# Shaping a minibinder against a bAvd-like protein

The target is a bAvd-like domain-containing protein from Cyanobacteriota, and the sequence shown may be one domain of it. The site spans helices and adjoining loops, where basic side chains lie among aromatic and other nonpolar ones.

Target sequence: MEELPIIQKTYDLIKWYIPILTRLPKIHKFTLGDRMTNQLYDLLEGLLVARYRQEKLSVLEPLKSIIDILKYQTRILFEFNLIPIHRYEYAGKLINEIGVDLGGWIKQQSNYQKSVKN

Starting minibinder, 93 residues: NIEDEEDALYWAVFMTVANIAIKNAPKLKAKVAEKKGLTSSSDISTAYAEYASAVEFKAQDIYEALIDNGMSAQEAYEKGVEYGRSEIEKYLQ

Structure prediction before any mutation:
């Protein structure tokens, strides 16, 4: 079975971003870098848990905050000159695409939940 | 100390190669669009970012390998930057 697109995109983002974060200068690596690493893994783990849960909204909805946090953390990296413009634009695009997929999954589950409760 | 210099030059390799990619961004975008048959601005920007990131990562990997084999940090920096410069120049030719 092929992996869900949102999970594949999140895995691909992690593969690209982790080498960047682990190679930041020490002052940022063990602060912002560690925070972002935790957010990335929490996002992937939340999406994986949602696959197994019958009721998915309680797992999916908090992930929207992680998406927003990652967007701001990426902006901080750029404004501190820790990533160049092409990495900033690329990360922004990937995070946004994952956010769109997450919003769609939440909408699908909201519609299902309403129809069942009737 | 030695570790601080190695860390600083590791970062400098990346910054120098990234600046070369930024300086050549219009040409690099045109080249990736041509090579990959891309017409969308979004797809072109993505392909450019992937190419630039790959060159930058490889330059840092070269730096680290040379350090691990006992080369001085200054010499390893010069080799990493030369890889990045040469790779971009060849890609544009």

Every structure and binding outcome here is a computed prediction, and none has been measured. Each round mutates the current lead, initially the starting design, and is judged against it. Mutations are always in the binder, and target residues are marked as such.

## The central contacts

Problem 1. In helix 1, F14 rests against target P84 and R87. In helix 2, A49 meets target H86 and Y90. What does F14E+A49G do?

Solution. The predicted effect is strongly negative, and the binder can no longer be placed reliably. Glutamate puts charge where a ring made contact, while glycine removes a methyl group and tends to loosen helices. Either could be responsible.

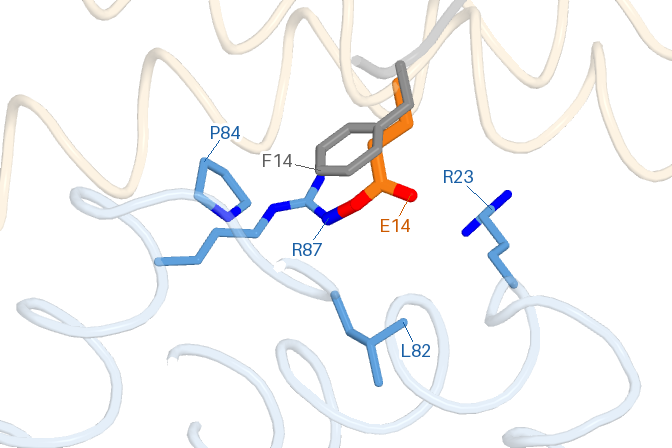
F14E is shown with the old side chain in gray, the new one in orange, and target R23, L82, P84 and R87 in blue. These views use one predicted model apiece and draw its polar contacts as dashes; the discussion ignores those that don't recur across predictions.

Problem 2. F57, in helix 2, lies against target P19, I20 and R87. How does F57D fare?

Solution. It is predicted to improve binding and becomes the current lead. D57 forms salt bridges with target R23 and R87, and binder S42 gains a hydrogen bond to target K93. Between these arginines, a carboxylate appears to be worth more than the lost nonpolar packing.

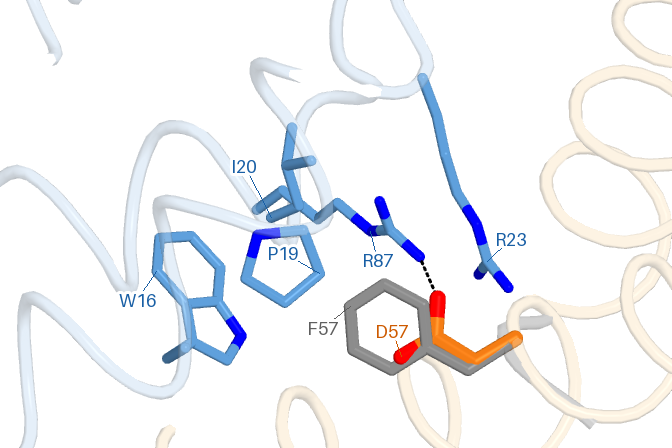
F57D is shown with target W16, P19, I20, R23 and R87.

Problem 3. M15, in helix 1, only grazes target N81. What follows from M15L?

Solution. The variant underperforms in silico, so M15 stays. Leucine makes the same marginal contact, which leaves the result unexplained.

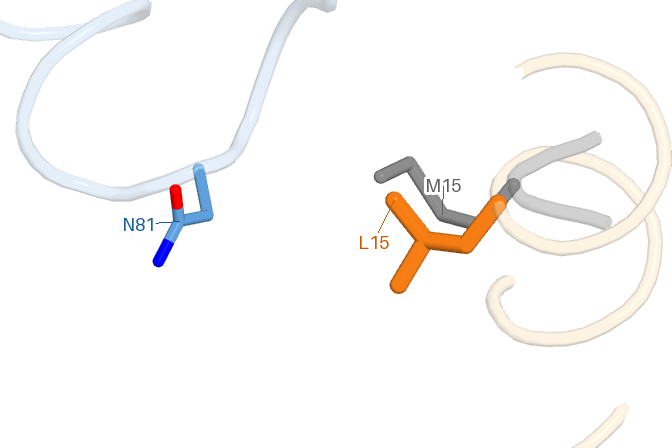
M15L is shown beside target N81.

Problem 4. S53, in helix 2, scarcely reaches target W16, H86 and R87. What is the effect of S53M?

Solution. It comes out far ahead in the prediction and is carried forward. M53 packs against target W16, R87 and Y90, probably because a long, flexible, nonpolar chain fills space that serine leaves empty. Elsewhere, the salt bridge to target K26 passes from binder D7 to D4, binder W11 leaves target L24, and binder S42 loses its bond to target K93.

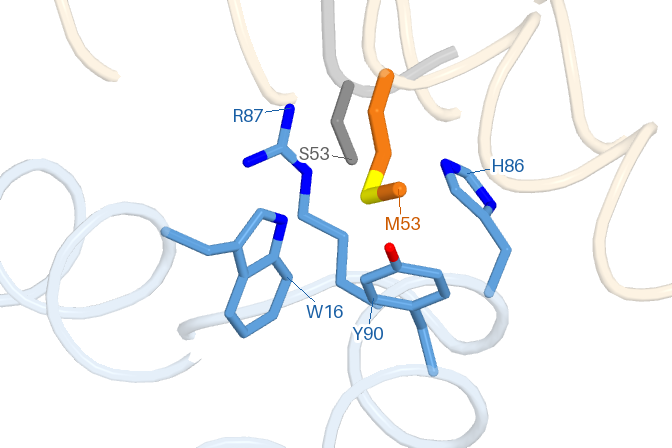
S53M is shown among target W16, H86, R87 and Y90.

## The flank around target R23 and P25

Problem 5. In helix 1, Y10 leans on target R23, and W11 on target P25 and L82. How does Y10W+W11L compare?

Solution. The pair is predicted to impair binding and is dropped. W10 still meets target R23, but L11 reaches only target P25. Binder M15 gains contact with target I83 and P84, while binder Y48 and E50 lose their packing on target H86 and Y90, respectively. Uncovering target L82 may matter, though the two mutations cannot be judged separately.

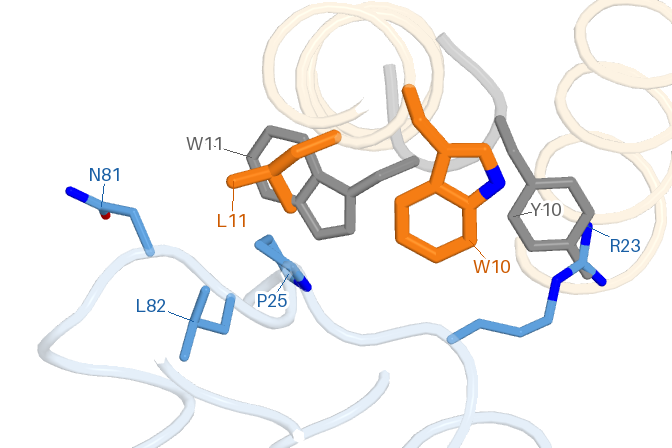
Y10W+W11L is shown with target R23, P25, N81 and L82.

Problem 6. Q60, in helix 2, has no consistent contact with the target in the current lead. What does Q60M do?

Solution. Predicted binding is essentially unchanged, and Q60 stays. Methionine also finds no lasting partner, which may be why it matters so little. Binder W11 regains target L24 without evident benefit.

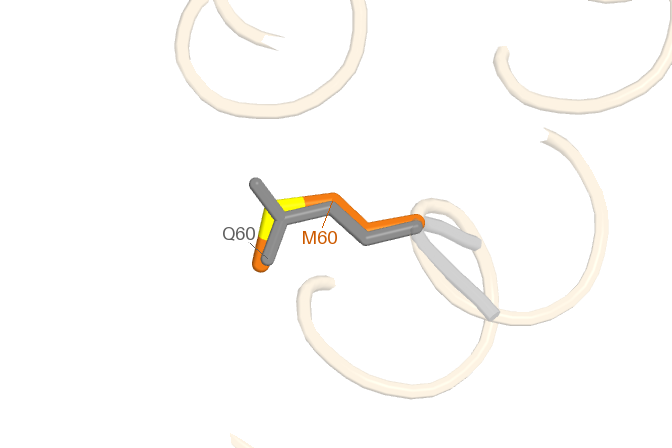
Q60M is shown with no target residue near enough to draw.

Problem 7. Y10 still contacts target R23, and W11 target P25 and L82. What happens with Y10L+W11F?

Solution. This pair outperforms the current lead in silico and replaces it. L10 and F11 keep the same partners. Binder F14 adds target I83, and binder Q60 now packs against target R23 and hydrogen-bonds to it. Smaller side chains may let the helices settle better while a ring still covers target L82, but the credit belongs to the pair.

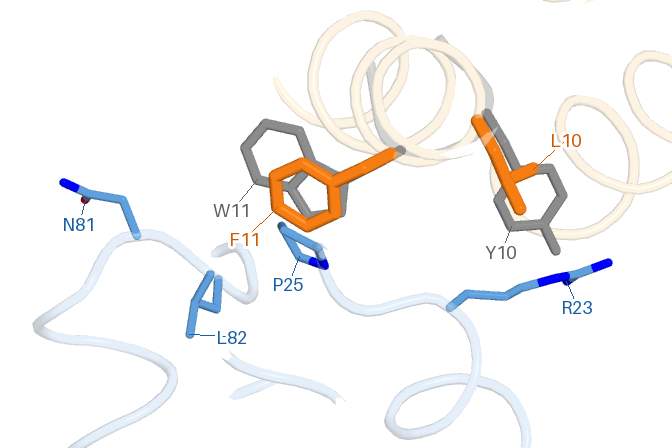
Y10L+W11F is shown with target R23, P25, N81 and L82.

## The surface around target H86 and R87

Problem 8. I22, in helix 1, sits against target I85 and H86. What is the effect of I22V?

Solution. The two designs come out about level in the prediction, and I22 is retained. Valine, one carbon smaller, only brushes target P84, I85 and H86, suggesting that close packing here contributes little.

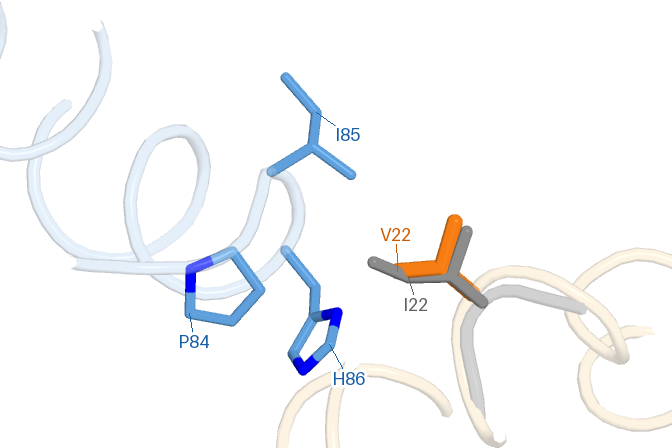
I22V is shown beside target P84, I85 and H86.

Problem 9. E34, in helix 1, has no regular target partner. M53 contacts target W16, R87 and Y90, with a backbone hydrogen bond to that arginine. How does E34K+M53T fare?

Solution. It comes out behind in the prediction. K34 remains unengaged, T53 merely skims target W16, H86 and R87, and binder F14 loses target I83. Threonine is probably too short to replace methionine, although the charge reversal at 34 could contribute.

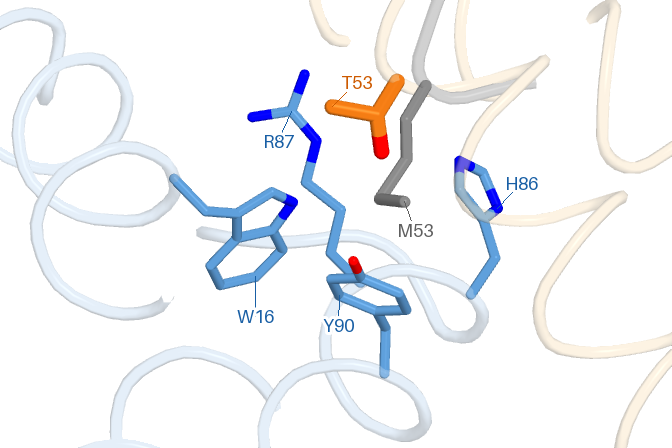
M53T is shown among target W16, H86, R87 and Y90.

Problem 10. A52, in helix 2, lies against target H86. What does A52H do?

Solution. It is predicted to impair binding severely. H52 keeps that contact and adds a hydrogen bond to target H86, but binder Y48 loses the same histidine. Binder F14 also loses target I83, and binder Q60 its hydrogen bond to target R23. A bulky ring in a tight space probably disturbs more than its new bond repays.

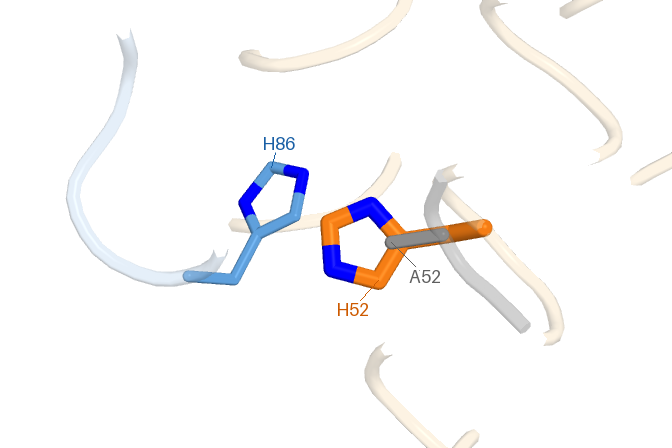
A52H is shown next to target H86.

Problem 11. In the current lead, D57 forms a salt bridge with target R87. What follows from D57N?

Solution. The variant falls far behind in the prediction. N57 hydrogen-bonds to target R87 in place of the salt bridge, binder M53 loses its backbone bond to that residue, and binder F14 loses target I83. Since asparagine is nearly the same size as aspartate, the negative charge is likely what counts.

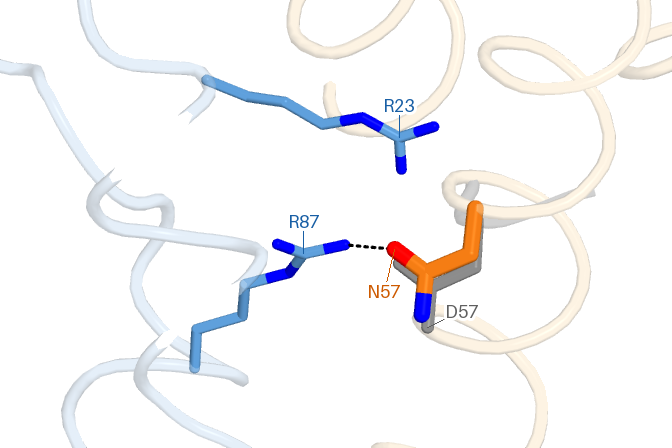
D57N is shown with target R23 and R87.

Problem 12. A52 touches target H86, and its neighbor M53 touches target W16, R87 and Y90. How does A52L+M53W compare?

Solution. The predicted effect is large and negative. Both new residues keep the old partners, but binder F14, Y48 and E50 lose their packing on target I83, H86 and Y90, respectively. The added bulk may hold the surrounding surfaces apart, though this round alone cannot divide the blame.

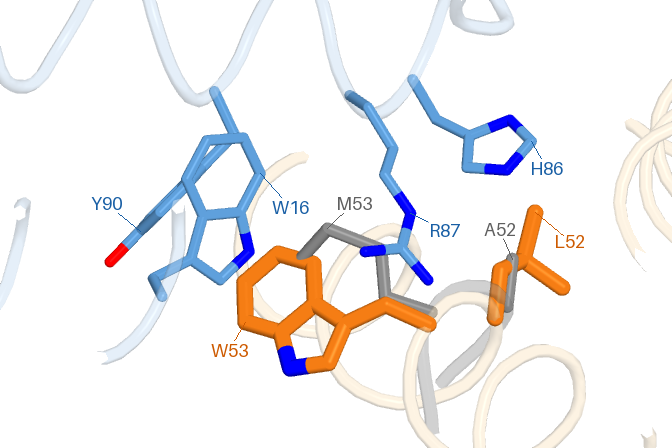
A52L+M53W is shown with target W16, H86, R87 and Y90.

Problem 13. D4, early in helix 1, forms a salt bridge with target K26, and A49 rests on target H86. What happens with D4W+A49E?

Solution. It underperforms by a wide margin in silico, with no dependable bound arrangement to inspect. Tryptophan cannot keep the salt bridge, and glutamate may be too large for alanine's place. Either or both could account for the result.

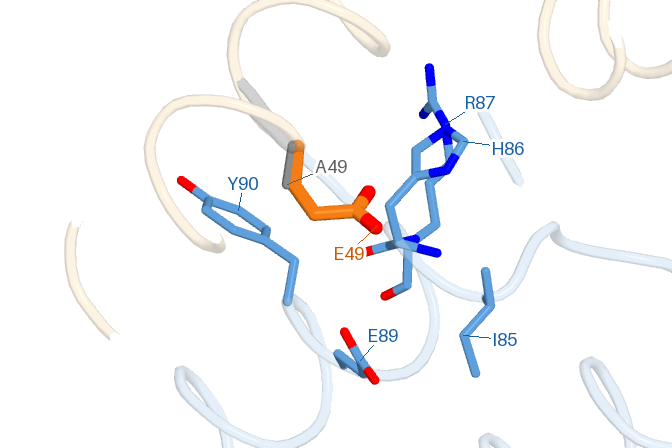
A49E is laid onto the earlier design's pose, with target I85, H86, R87, E89 and Y90.

## Helix 2 opposite target W16 and R23

Problem 14. M53 lies against target W16, R87 and Y90. What does M53W do on its own?

Solution. It is predicted to impair binding. W53 keeps those partners and the backbone bond, and binder T46 gains a hydrogen bond to target K93, but binder E50 comes off target Y90. The rigid ring may fit less easily than methionine. The loss is milder than in round 12, which suggests that A52L carries its own penalty there.

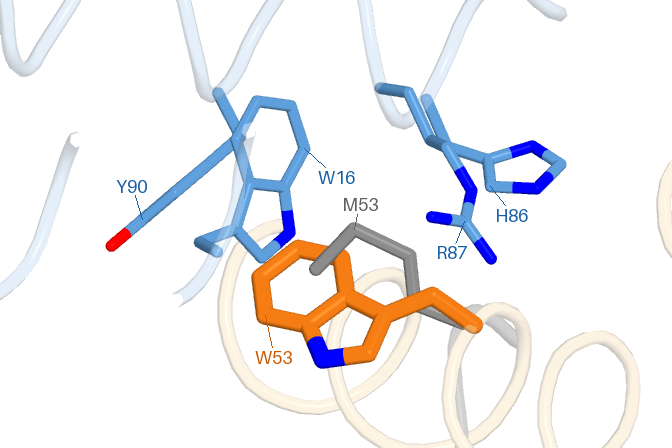
M53W is shown among target W16, H86, R87 and Y90.

Problem 15. E34 has no stable target contact, while M53 has its packing and its backbone bond to target R87. What is the effect of E34K+M53I?

Solution. The predicted effect is negative. K34 finds no partner. I53 still meets target W16, R87 and Y90, but the backbone bond is gone, as is the hydrogen bond from binder Q60 to target R23. Branching near the backbone may suit this space poorly, although the effect of E34K is again not separated.

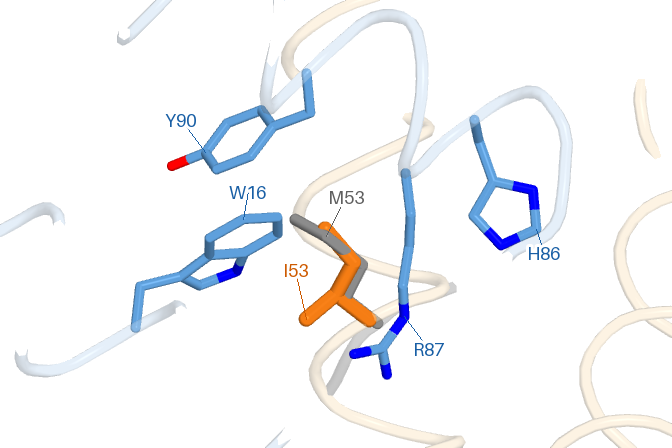
M53I is shown among target W16, H86, R87 and Y90.

Problem 16. D61, in helix 2, forms a salt bridge with target R23. How does D61L fare?

Solution. The predicted effect is about neutral, and D61 stays. L61 hardly reaches target R23, and binder Q60 loses its contacts with that arginine too. These interactions seem dispensable, perhaps because water competes for such polar groups.

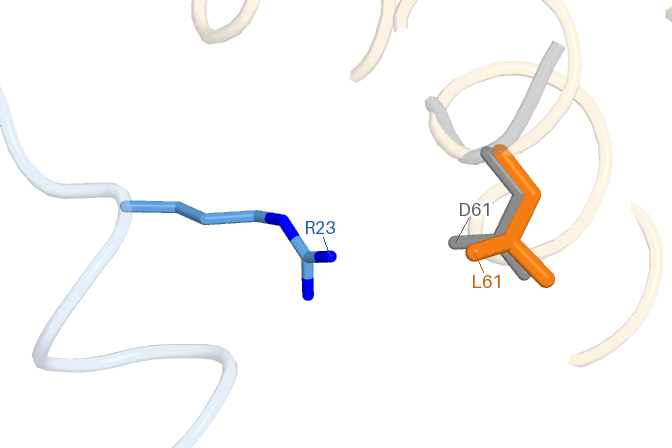
D61L is shown beside target R23.

Problem 17. M53 presents a nonpolar chain to target W16, R87 and Y90. What follows from M53D?

Solution. It comes out far behind in the prediction. D53 touches and hydrogen-bonds to target W16 and forms a salt bridge with target R87, but no longer packs on target Y90. Binder F14 also loses target I83. The new polar bonds probably cannot repay the lost packing and the cost of stripping water from a carboxylate.

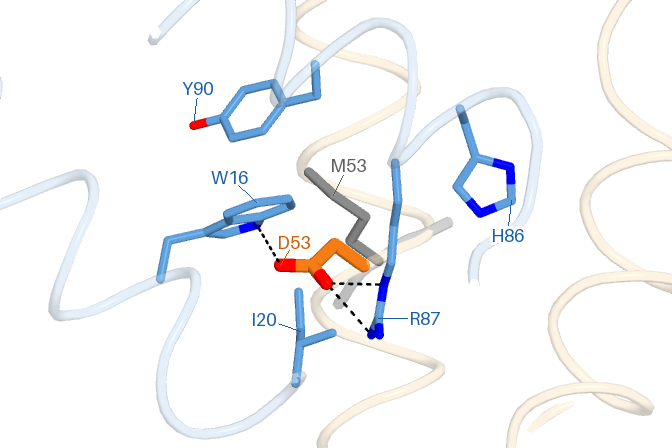
M53D is shown with target W16, I20, H86, R87 and Y90.

## The whole interface

The best design is the lead from round 7. It carries Y10L+W11F+S53M+F57D and far outperforms the starting design in silico, with a confidently modeled interface.

Final sequence: NIEDEEDALLFAVFMTVANIAIKNAPKLKAKVAEKKGLTSSSDISTAYAEYAMAVEDKAQDIYEALIDNGMSAQEAYEKGVEYGRSEIEKYLQ

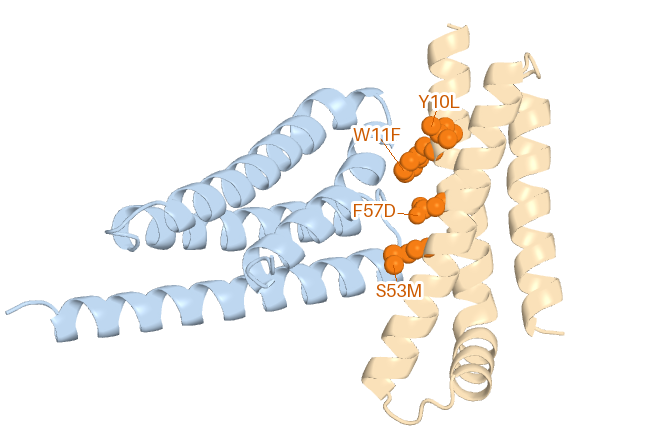
The final complex is shown with the target in pale blue, the binder in pale orange, and side chains that differ from the start as orange spheres.

On helix 2, the predictions favor a flexible nonpolar side chain at 53, against target W16, R87 and Y90. Designs with shorter, branched, bulkier or charged residues there all trail methionine. At 57 they favor a negative charge facing target R87, which binder E56 also pairs with. Placement matters: aspartate reaches that arginine from either 53 or 57, but is predicted to help only at 57. Position 52, against target H86, is best kept as small as alanine.

On helix 1, the predictions favor L10 and F11 together, against target R23, P25 and L82. Keeping binder D4, F14 and, in helix 2, A49 is prudent, although that evidence comes only from paired mutations. Methionine is preferred to leucine at 15 for no clear reason, while 22, 60 and 61 tolerate the substitutions tried. Above all, the predictions argue against adding bulk at 52, placing a carboxylate at 53, or removing the charge at 57.